The target is ribonuclease HII from Katanobacteria.

Target sequence: MRFPENFQIEKGLFLSKGYKYIAGVDEVGRGPLAGPLVVAAAILDIEKILGIEETLENRINDVEYMYKTNYKNITDSKKISPNKRTRTNEFLMQECLSFSIAEIDNDTIDREGMSVCVSRAFEKAVASLKISPEFIITDVVQIHAVEKDRQLNIIEGDLKSISVGAASIIAKVYRDNLMVEMDKKFPLYGFSSHKGYGTSRHIEALKLHGPCEIHRKSFEPLASFLHTC

Starting minibinder sequence: LKEMRRSWKARRALNNASNATVNEALKATERQIKEGIENGSATPEEIRELVRIAQMYENELEVLDKIDMELMEEEARIEEMEEAAR

Structure prediction before any mutation:
């Protein structure tokens, strides 16, 4: 699902409720054995996008045609190539009215558990936006600090909402870059490739070298490995 | 198997460099279009030519992005083969 199909929720909210500031929120890094949880929130310019969508076959639209192409790239971050994801993130950095990123490190995840960390990170990301959103769209996760009639929690939200898709790209590029940097600090585990996920390579490195400072020691199989004494 | 990994690294490096070069050219072309419209320094014909050039670069990026996806998938297969060889 791509622009304009993934814009229809935002369009409907703008046209029916007058909401101009709709935030998409998404996380990355729930599953990895190492590194932080990352949550991003993004507010797109709904009125600008609506103008681009409505500009059909108008023959002096060469600039808007280029914007249509870029907006089609805003989708589920896992569905586009690494280089395309990076370029789309650069476009989003120029085009978002507001965006924010919240990180929760591995030590906090070990102490407080993933569910608490996810809830906190979503609230922090929304609260950190420079523009206060009138409505919020997420991929499943309910934000308790936000009224039920001011949020929409959608299964596959990153596919169905361009706002959640934008947040997914921002979060993914941010976390991937962090893990590439962590590979330089901790070169024995392959973080630049697997981004901390439990691949065969990562598990083998853990057996040979033990965990490093950014490993989530409460996660299996690490928790089992660490109970040797 | 070491030759497969070496070949992959060279192709990954080339794809990354090509992506960067073409993306820089696209961004420069897009700036020219924007400036030509905003300050009135370009005719409609000149703008249409620049858009055509931008589209050419976007088409090149599409090809490079397909190769980028293939290289990502191929690395996973090389890693499986390397593990099996241990």
């Amino acid at each position: 699902m791509r622009f304009p199909e993934n814009f229809q929720i935002e369009k409907g909210l703008f046209l029916s409720k007058g909401y101009k500031y709709i935030a998409g929120v998404d996380e990355v890094g729930r599953g990895p054995l190492a590194g932080p949880l990352v949550v991003a929130a993004a507010i797109l310019d709904i009125e600008k996008i609506l103008g681009i969508e409505e500009t059909l076959e108008n023959r002096i639209n060469d600039v808007e045609y280029m914007y249509k192409t870029n907006y089609k790239n805003i989708t589920d971050s896992k569905k586009i190539s690494p280089n395309k994801r990076t370029r789309t993130n650069e476009f989003l950095m120029q085009e978002c009215l507001s965006f924010s990123i919240a990180e929760i490190d591995n030590d906090t995840i070990d102490r407080e558990g993933m569910s608490v960390c996810v809830s906190r990170a979503f609230e922090k990301a929304v609260a950190s936006l420079k523009i206060s959103p009138e409505f919020i769209i997420t991929d499943v996760v309910q934000i308790h600090a936000v009224e039920k009639d001011r949020q929409l929690n959608i299964i596959e939200g990153d596919l169905k909402s361009i706002s959640v898709g934008a947040a997914s790209i921002i979060a993914k590029v941010y976390r991937d870059n962090l893990m590439v940097e962590m590979d330089k600090k901790f070169p024995l585990y392959g973080f630049s490739s697997h981004k901390g996920y439990g691949t065969s390579r990562h598990i083998e490195a853990l057996k040979l070298h033990g965990p490093c400072e950014i490993h989530r020691k409460s996660f299996e199989p690490l928790a089992s490995f660490l109970h040797t004494c | 198997l070491k030759e497969m990994r070496r070949s992959w690294k060279a192709r990954r490096a080339l794809n990354n460099a090509s992506n960067a070069t073409v993306n820089e050219a696209l961004k420069a072309t897009e700036r020219q279009i924007k400036e030509g419209i905003e300050n009135g320094s370009a005719t409609p014909e000149e703008i249409r030519e620049l858009v055509r050039i931008a589209q050419m670069y976007e088409n090149e990026l599409e090809v490079l992005d397909k190769i980028d996806m293939e290289l990502m998938e191929e690395e996973a297969r090389i890693e499986e083969m390397e593990e099996a060889a241990r």

All structures and binding effects described here are computed predictions rather than measurements.

Q: The starting binder is the first template, the best design so far on which mutations are made. Its D65 lies against target K84 and forms a salt bridge with target R87. Is the D65L design predicted to bind less well?

A: Yes, far weaker binding is predicted, and the template is kept. The binder cannot be placed reliably on the target. Leucine has no charge to pair with arginine, which probably contributes.

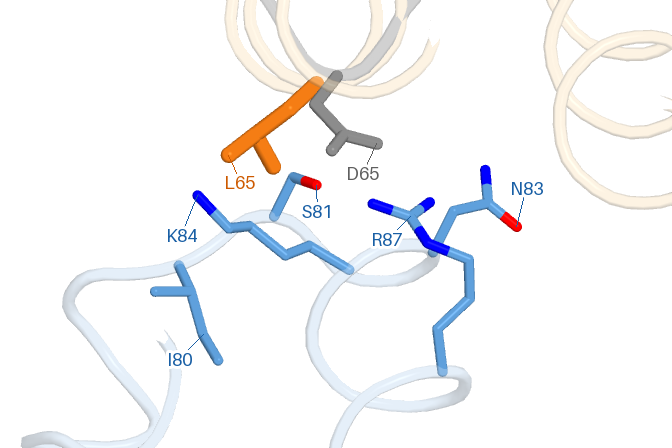
D65L laid onto the template's pose, with the old side chain gray, the new one orange, and target I80, S81, N83, K84 and R87 blue. In every panel, a dashed line is a polar contact in that particular model; some don't hold up in repeat predictions, and the text doesn't count them.

Q: Binder I47 grazes target D62, and binder L61 rests on target R87. Claim: the design with I47H and L61E is predicted to bind better than the template. Agree or disagree?

A: Disagree; predicted binding is far worse, and both mutations are dropped. No dependable arrangement emerges. Two hydrophobic side chains become polar at once, and this design cannot separate their effects.

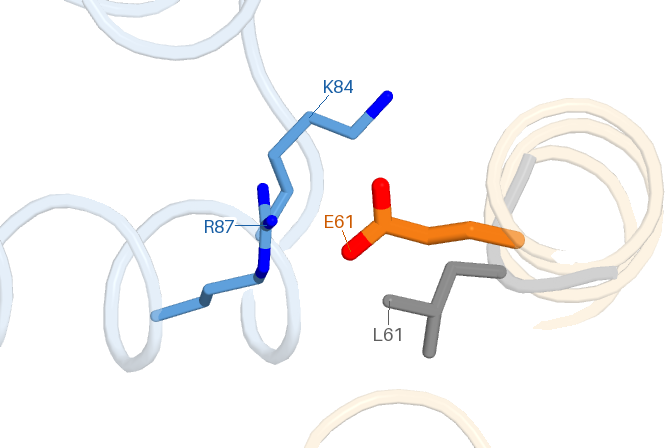
L61E with target K84 and R87.

Q: Binder N19 sits against target N83 and hydrogen-bonds to target R87. Does N19A improve predicted binding, or is it a liability?

A: Neither; it is about neutral and is not adopted. Alanine loses the hydrogen bond and only brushes N83, while contacts shift around target Y65 and M66. The amide appears dispensable.

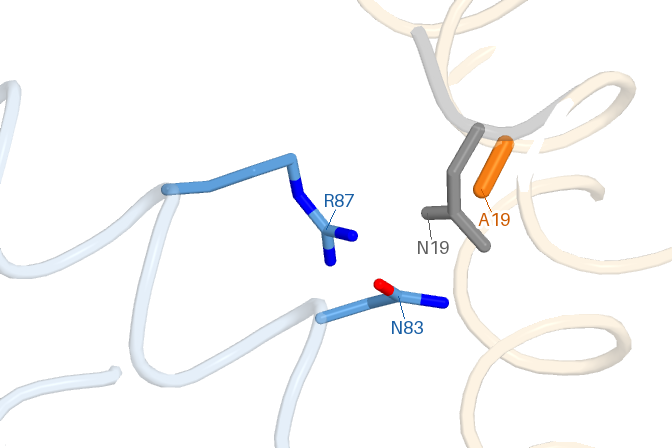
N19A with target N83 and R87.

Q: Binder L61, in the second helix, offers target R87 a nonpolar surface. Is the modelled interaction likely to be reinforced by L61E alone?

A: No, it is predicted to be severely undermined, so leucine stays. The glutamate forms a salt bridge with R87, but binder D65 loses its own, and binder Q55 loses its hydrogen bond to target Y65. The two acids may compete for one arginine, so a new salt bridge need not be a net gain.

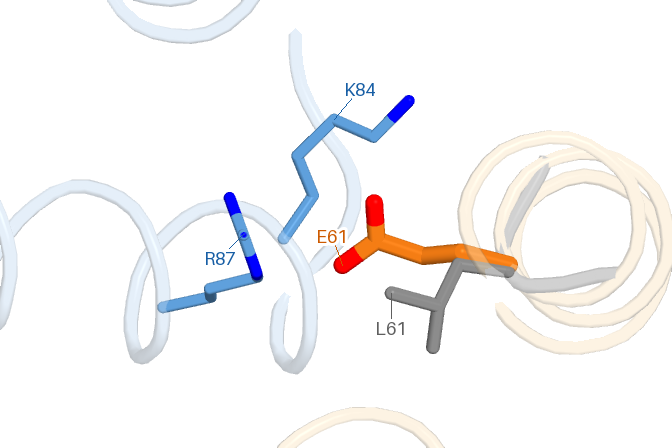
L61E beside target K84 and R87.

Q: Near the binder's C-terminus, E83 touches target S200 and lies close to target E204. Which direction does predicted affinity move with E83V?

A: Upward, and this design becomes the template. Valine nestles against target S200 and R201. Removing the repulsion between two glutamates probably helps, even though binder R5 now approaches the similarly charged R201.

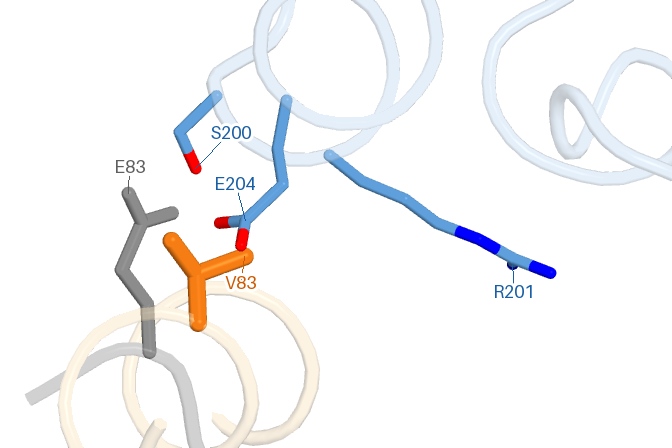
E83V with target S200, R201 and E204.

Q: In this template, binder D65 hydrogen-bonds to target S81, besides touching target K84 and pairing with target R87. Does D65Y make the modelled association less stable?

A: Yes, much less stable, and aspartate is retained. The binder's position becomes uncertain. Tyrosine and leucine are both larger and uncharged, suggesting that this site needs a compact acid.

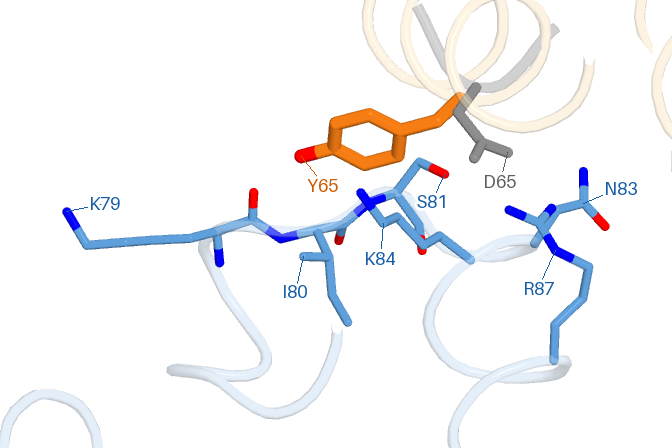
D65Y laid onto the template's pose, with target K79, I80, S81, N83, K84 and R87.

Q: Binder D68 fits against target S81, P82 and N83, hydrogen-bonding to S81 and N83, including the latter's backbone. Would the D68H design be expected to bind less well than the template?

A: Yes, much weaker binding is expected, so D68 remains. Histidine still touches P82 and N83 but makes none of those hydrogen bonds. Binder N16 and N19 also lose theirs, although binder E62 gains a salt bridge with target K84. The ring probably cannot mimic a carboxylate accepting hydrogen bonds where the target's loop enters a helix.

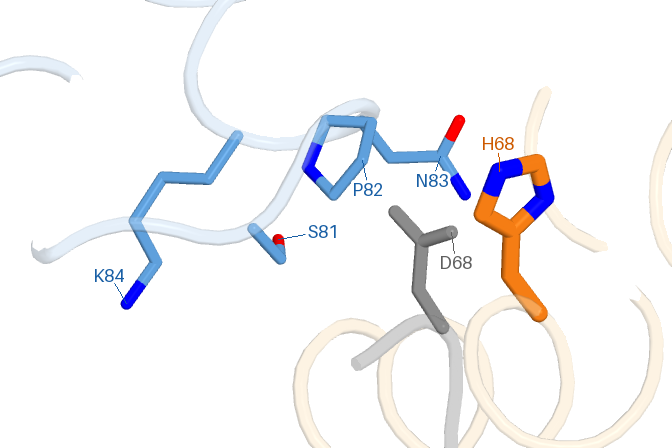
D68H with target S81, P82, N83 and K84.

Q: Binder N19 still contacts target N83 and hydrogen-bonds to target R87. Claim: the N19T design is a better predicted binder than the template. Agree or disagree?

A: Disagree; it is about equal, and the template stands. Threonine only skims both residues. As with alanine, losing this hydrogen bond seems to cost little.

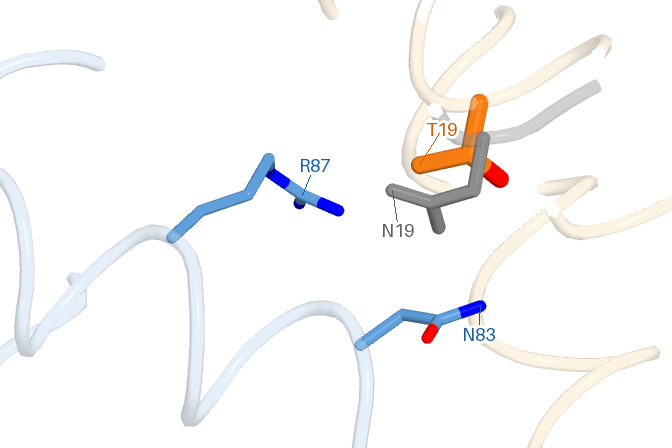
N19T with target N83 and R87.

Q: Binder M69 leans on the target's loop residues I80 and S81. Is M69S expected to improve binding, or to be a liability?

A: It is a large predicted liability and is discarded. Serine makes no lasting target contact. Farther along the helix, binder E79 loses a hydrogen bond to target S193, and binder V83 parts from target R201. Methionine's long, nonpolar side chain probably fills space that serine cannot reach.

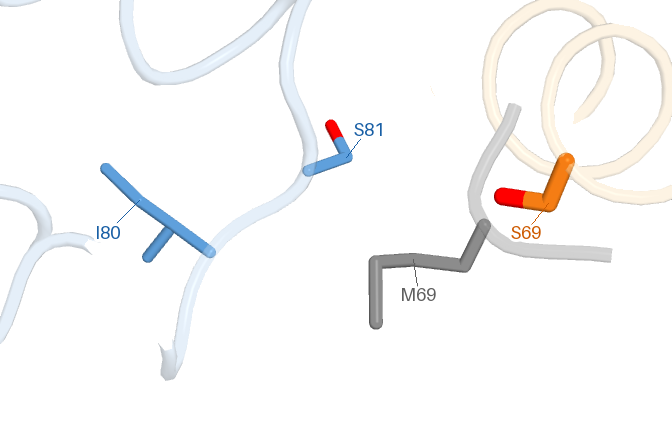
M69S with target I80 and S81.

Q: In the binder's first helix, N19 contacts target N83 and R87, and N23 also touches R87. Is the modelled interaction likely to be reinforced by N19S together with N23W?

A: Yes, it is predicted to be reinforced, and both mutations enter the template. Serine keeps the hydrogen bond to R87 but leaves N83. Tryptophan spreads across R87 and target E90 and hydrogen-bonds to E90. Its broad ring and NH group plausibly suit that pair, but neither mutation is tested alone, so the gain belongs to them jointly.

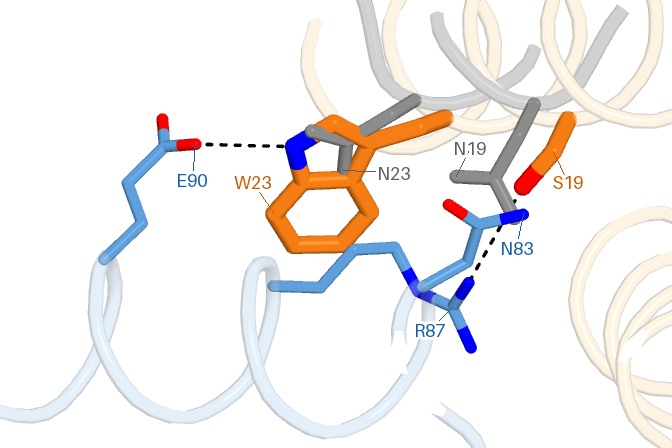
N23W and N19S with target N83, R87 and E90.

Q: Binder E79 hydrogen-bonds to target S193 and lies against target R201, forming a salt bridge. Which direction does computed affinity move with E79D?

A: Upward, so E79D is carried forward. Aspartate keeps the same interactions, while binder E75 settles against S193 and binder S19 loses its hydrogen bond to target R87. A shorter acid may fit more comfortably, but the contacts do not clearly explain the gain.

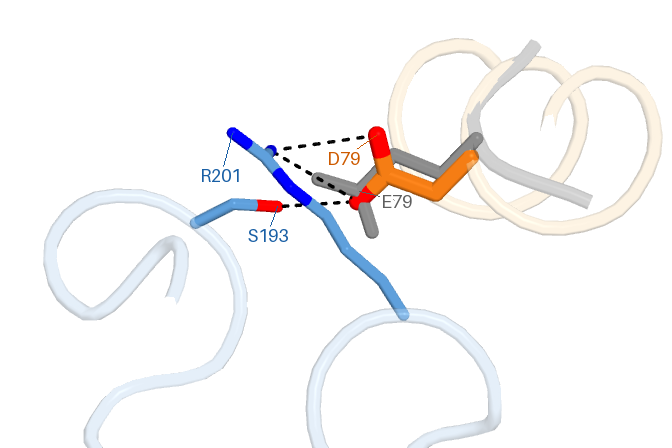
E79D with target S193 and R201.

Q: Binder I33 rests on target M66, whereas binder N59 has no consistent target partner. Do I33L and N59D together make the predicted association less stable?

A: No, stability is about the same, and neither is kept. Leucine still meets M66, and the aspartate finds no steady partner. A similar hydrophobic side chain apparently serves as well here.

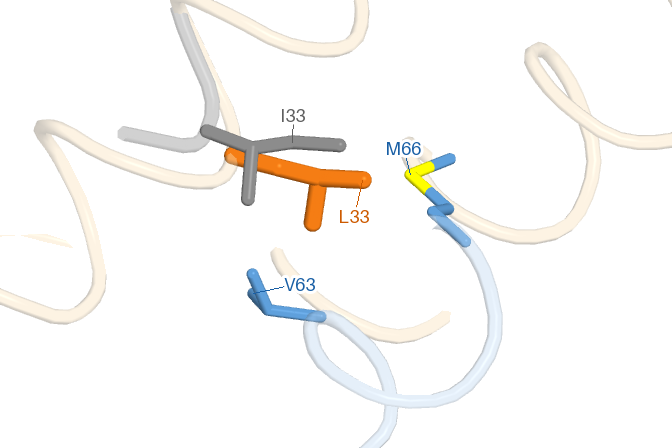
I33L with target V63 and M66.

Q: Binder W23 covers target R87 and E90, and binder D68 hydrogen-bonds to target S81 and N83. Would the design with W23Q and D68Y be expected to bind less well than the template?

A: Yes, far weaker binding is predicted, and the template is unchanged. There is no trustworthy bound structure to inspect. The D68H result makes loss of the aspartate a plausible cause, although removing the tryptophan may also contribute.

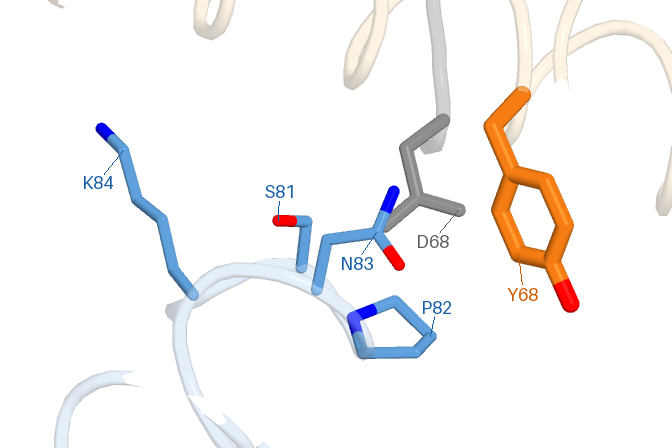
D68Y with target S81, P82, N83 and K84.

Q: Binder N16 hydrogen-bonds to target N83, while binder E80 only just reaches target S200. Claim: the design with N16D and E80K is predicted to bind better than the template. Agree or disagree?

A: Disagree; the two are about level, and neither mutation is adopted. Aspartate preserves the hydrogen bond, and lysine remains marginal at S200. Binder N15 gains a hydrogen bond to N83. The charge changes may matter little because both positions keep their roles.

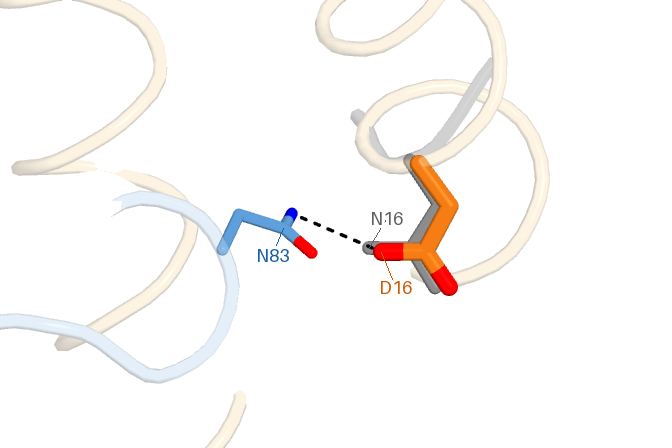
N16D with target N83.

Q: Binder E58 lies against target T69 and hydrogen-bonds to it, and binder E80 grazes target S200. Does combining E58D with E80R improve predicted binding, or is it a liability?

A: Neither; it is roughly neutral, so the template stays. The shorter aspartate loses the hydrogen bond and merely brushes target Y65 and T69, while arginine hardly engages S200. That bond seems unimportant, unless the mutations offset each other.

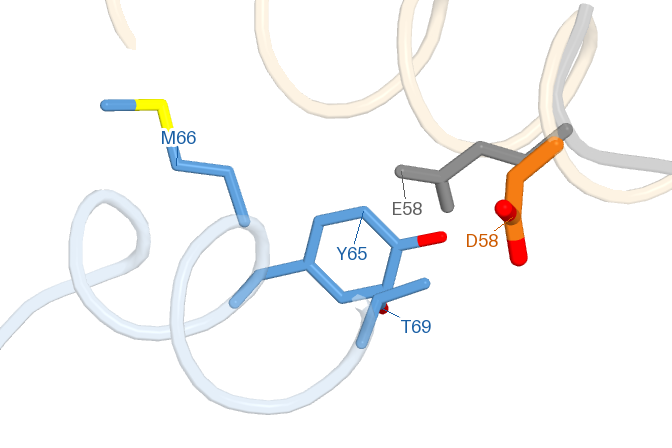
E58D with target Y65, M66 and T69.

The best design overall carries N19S, N23W, E79D and E83V. It is predicted to bind far better than the start, with a confidently modelled interface.

Final sequence: LKEMRRSWKARRALNNASSATVWEALKATERQIKEGIENGSATPEEIRELVRIAQMYENELEVLDKIDMELMEEEARIDEMEVAAR

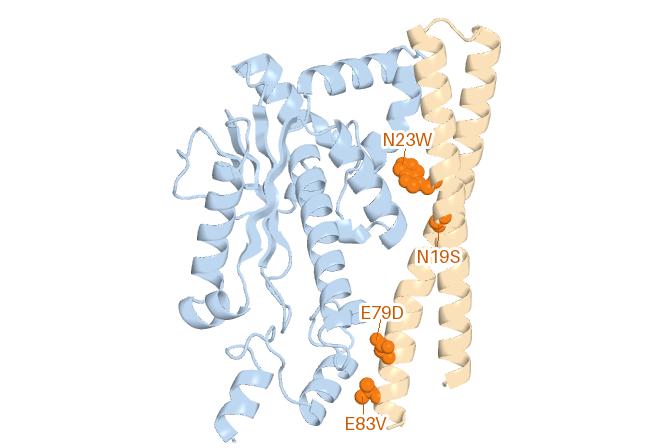
The final complex, with the target pale blue, the binder pale orange, and side chains that differ from the start as orange spheres.

Against this target, the predictions favor a second helix that grips the target's stretch from I80 to R87. That means compact acids at binder positions 65 and 68, one pairing with target R87 and the other hydrogen-bonding to target S81 and N83, flanked by the binder's nonpolar L61 and M69. They also favor a short acid at binder position 79 facing target S193 and R201, a small nonpolar residue at binder position 83, and binder W23 over target R87 and E90, tested together with binder S19. Binder positions 16, 19, 33, 58, 59 and 80 tolerate the substitutions tried.

The predictions argue against bulky, uncharged replacements for binder D65 or D68, a small polar residue in place of binder M69, an acid at binder position 61, and a negative charge at binder position 83 beside target E204.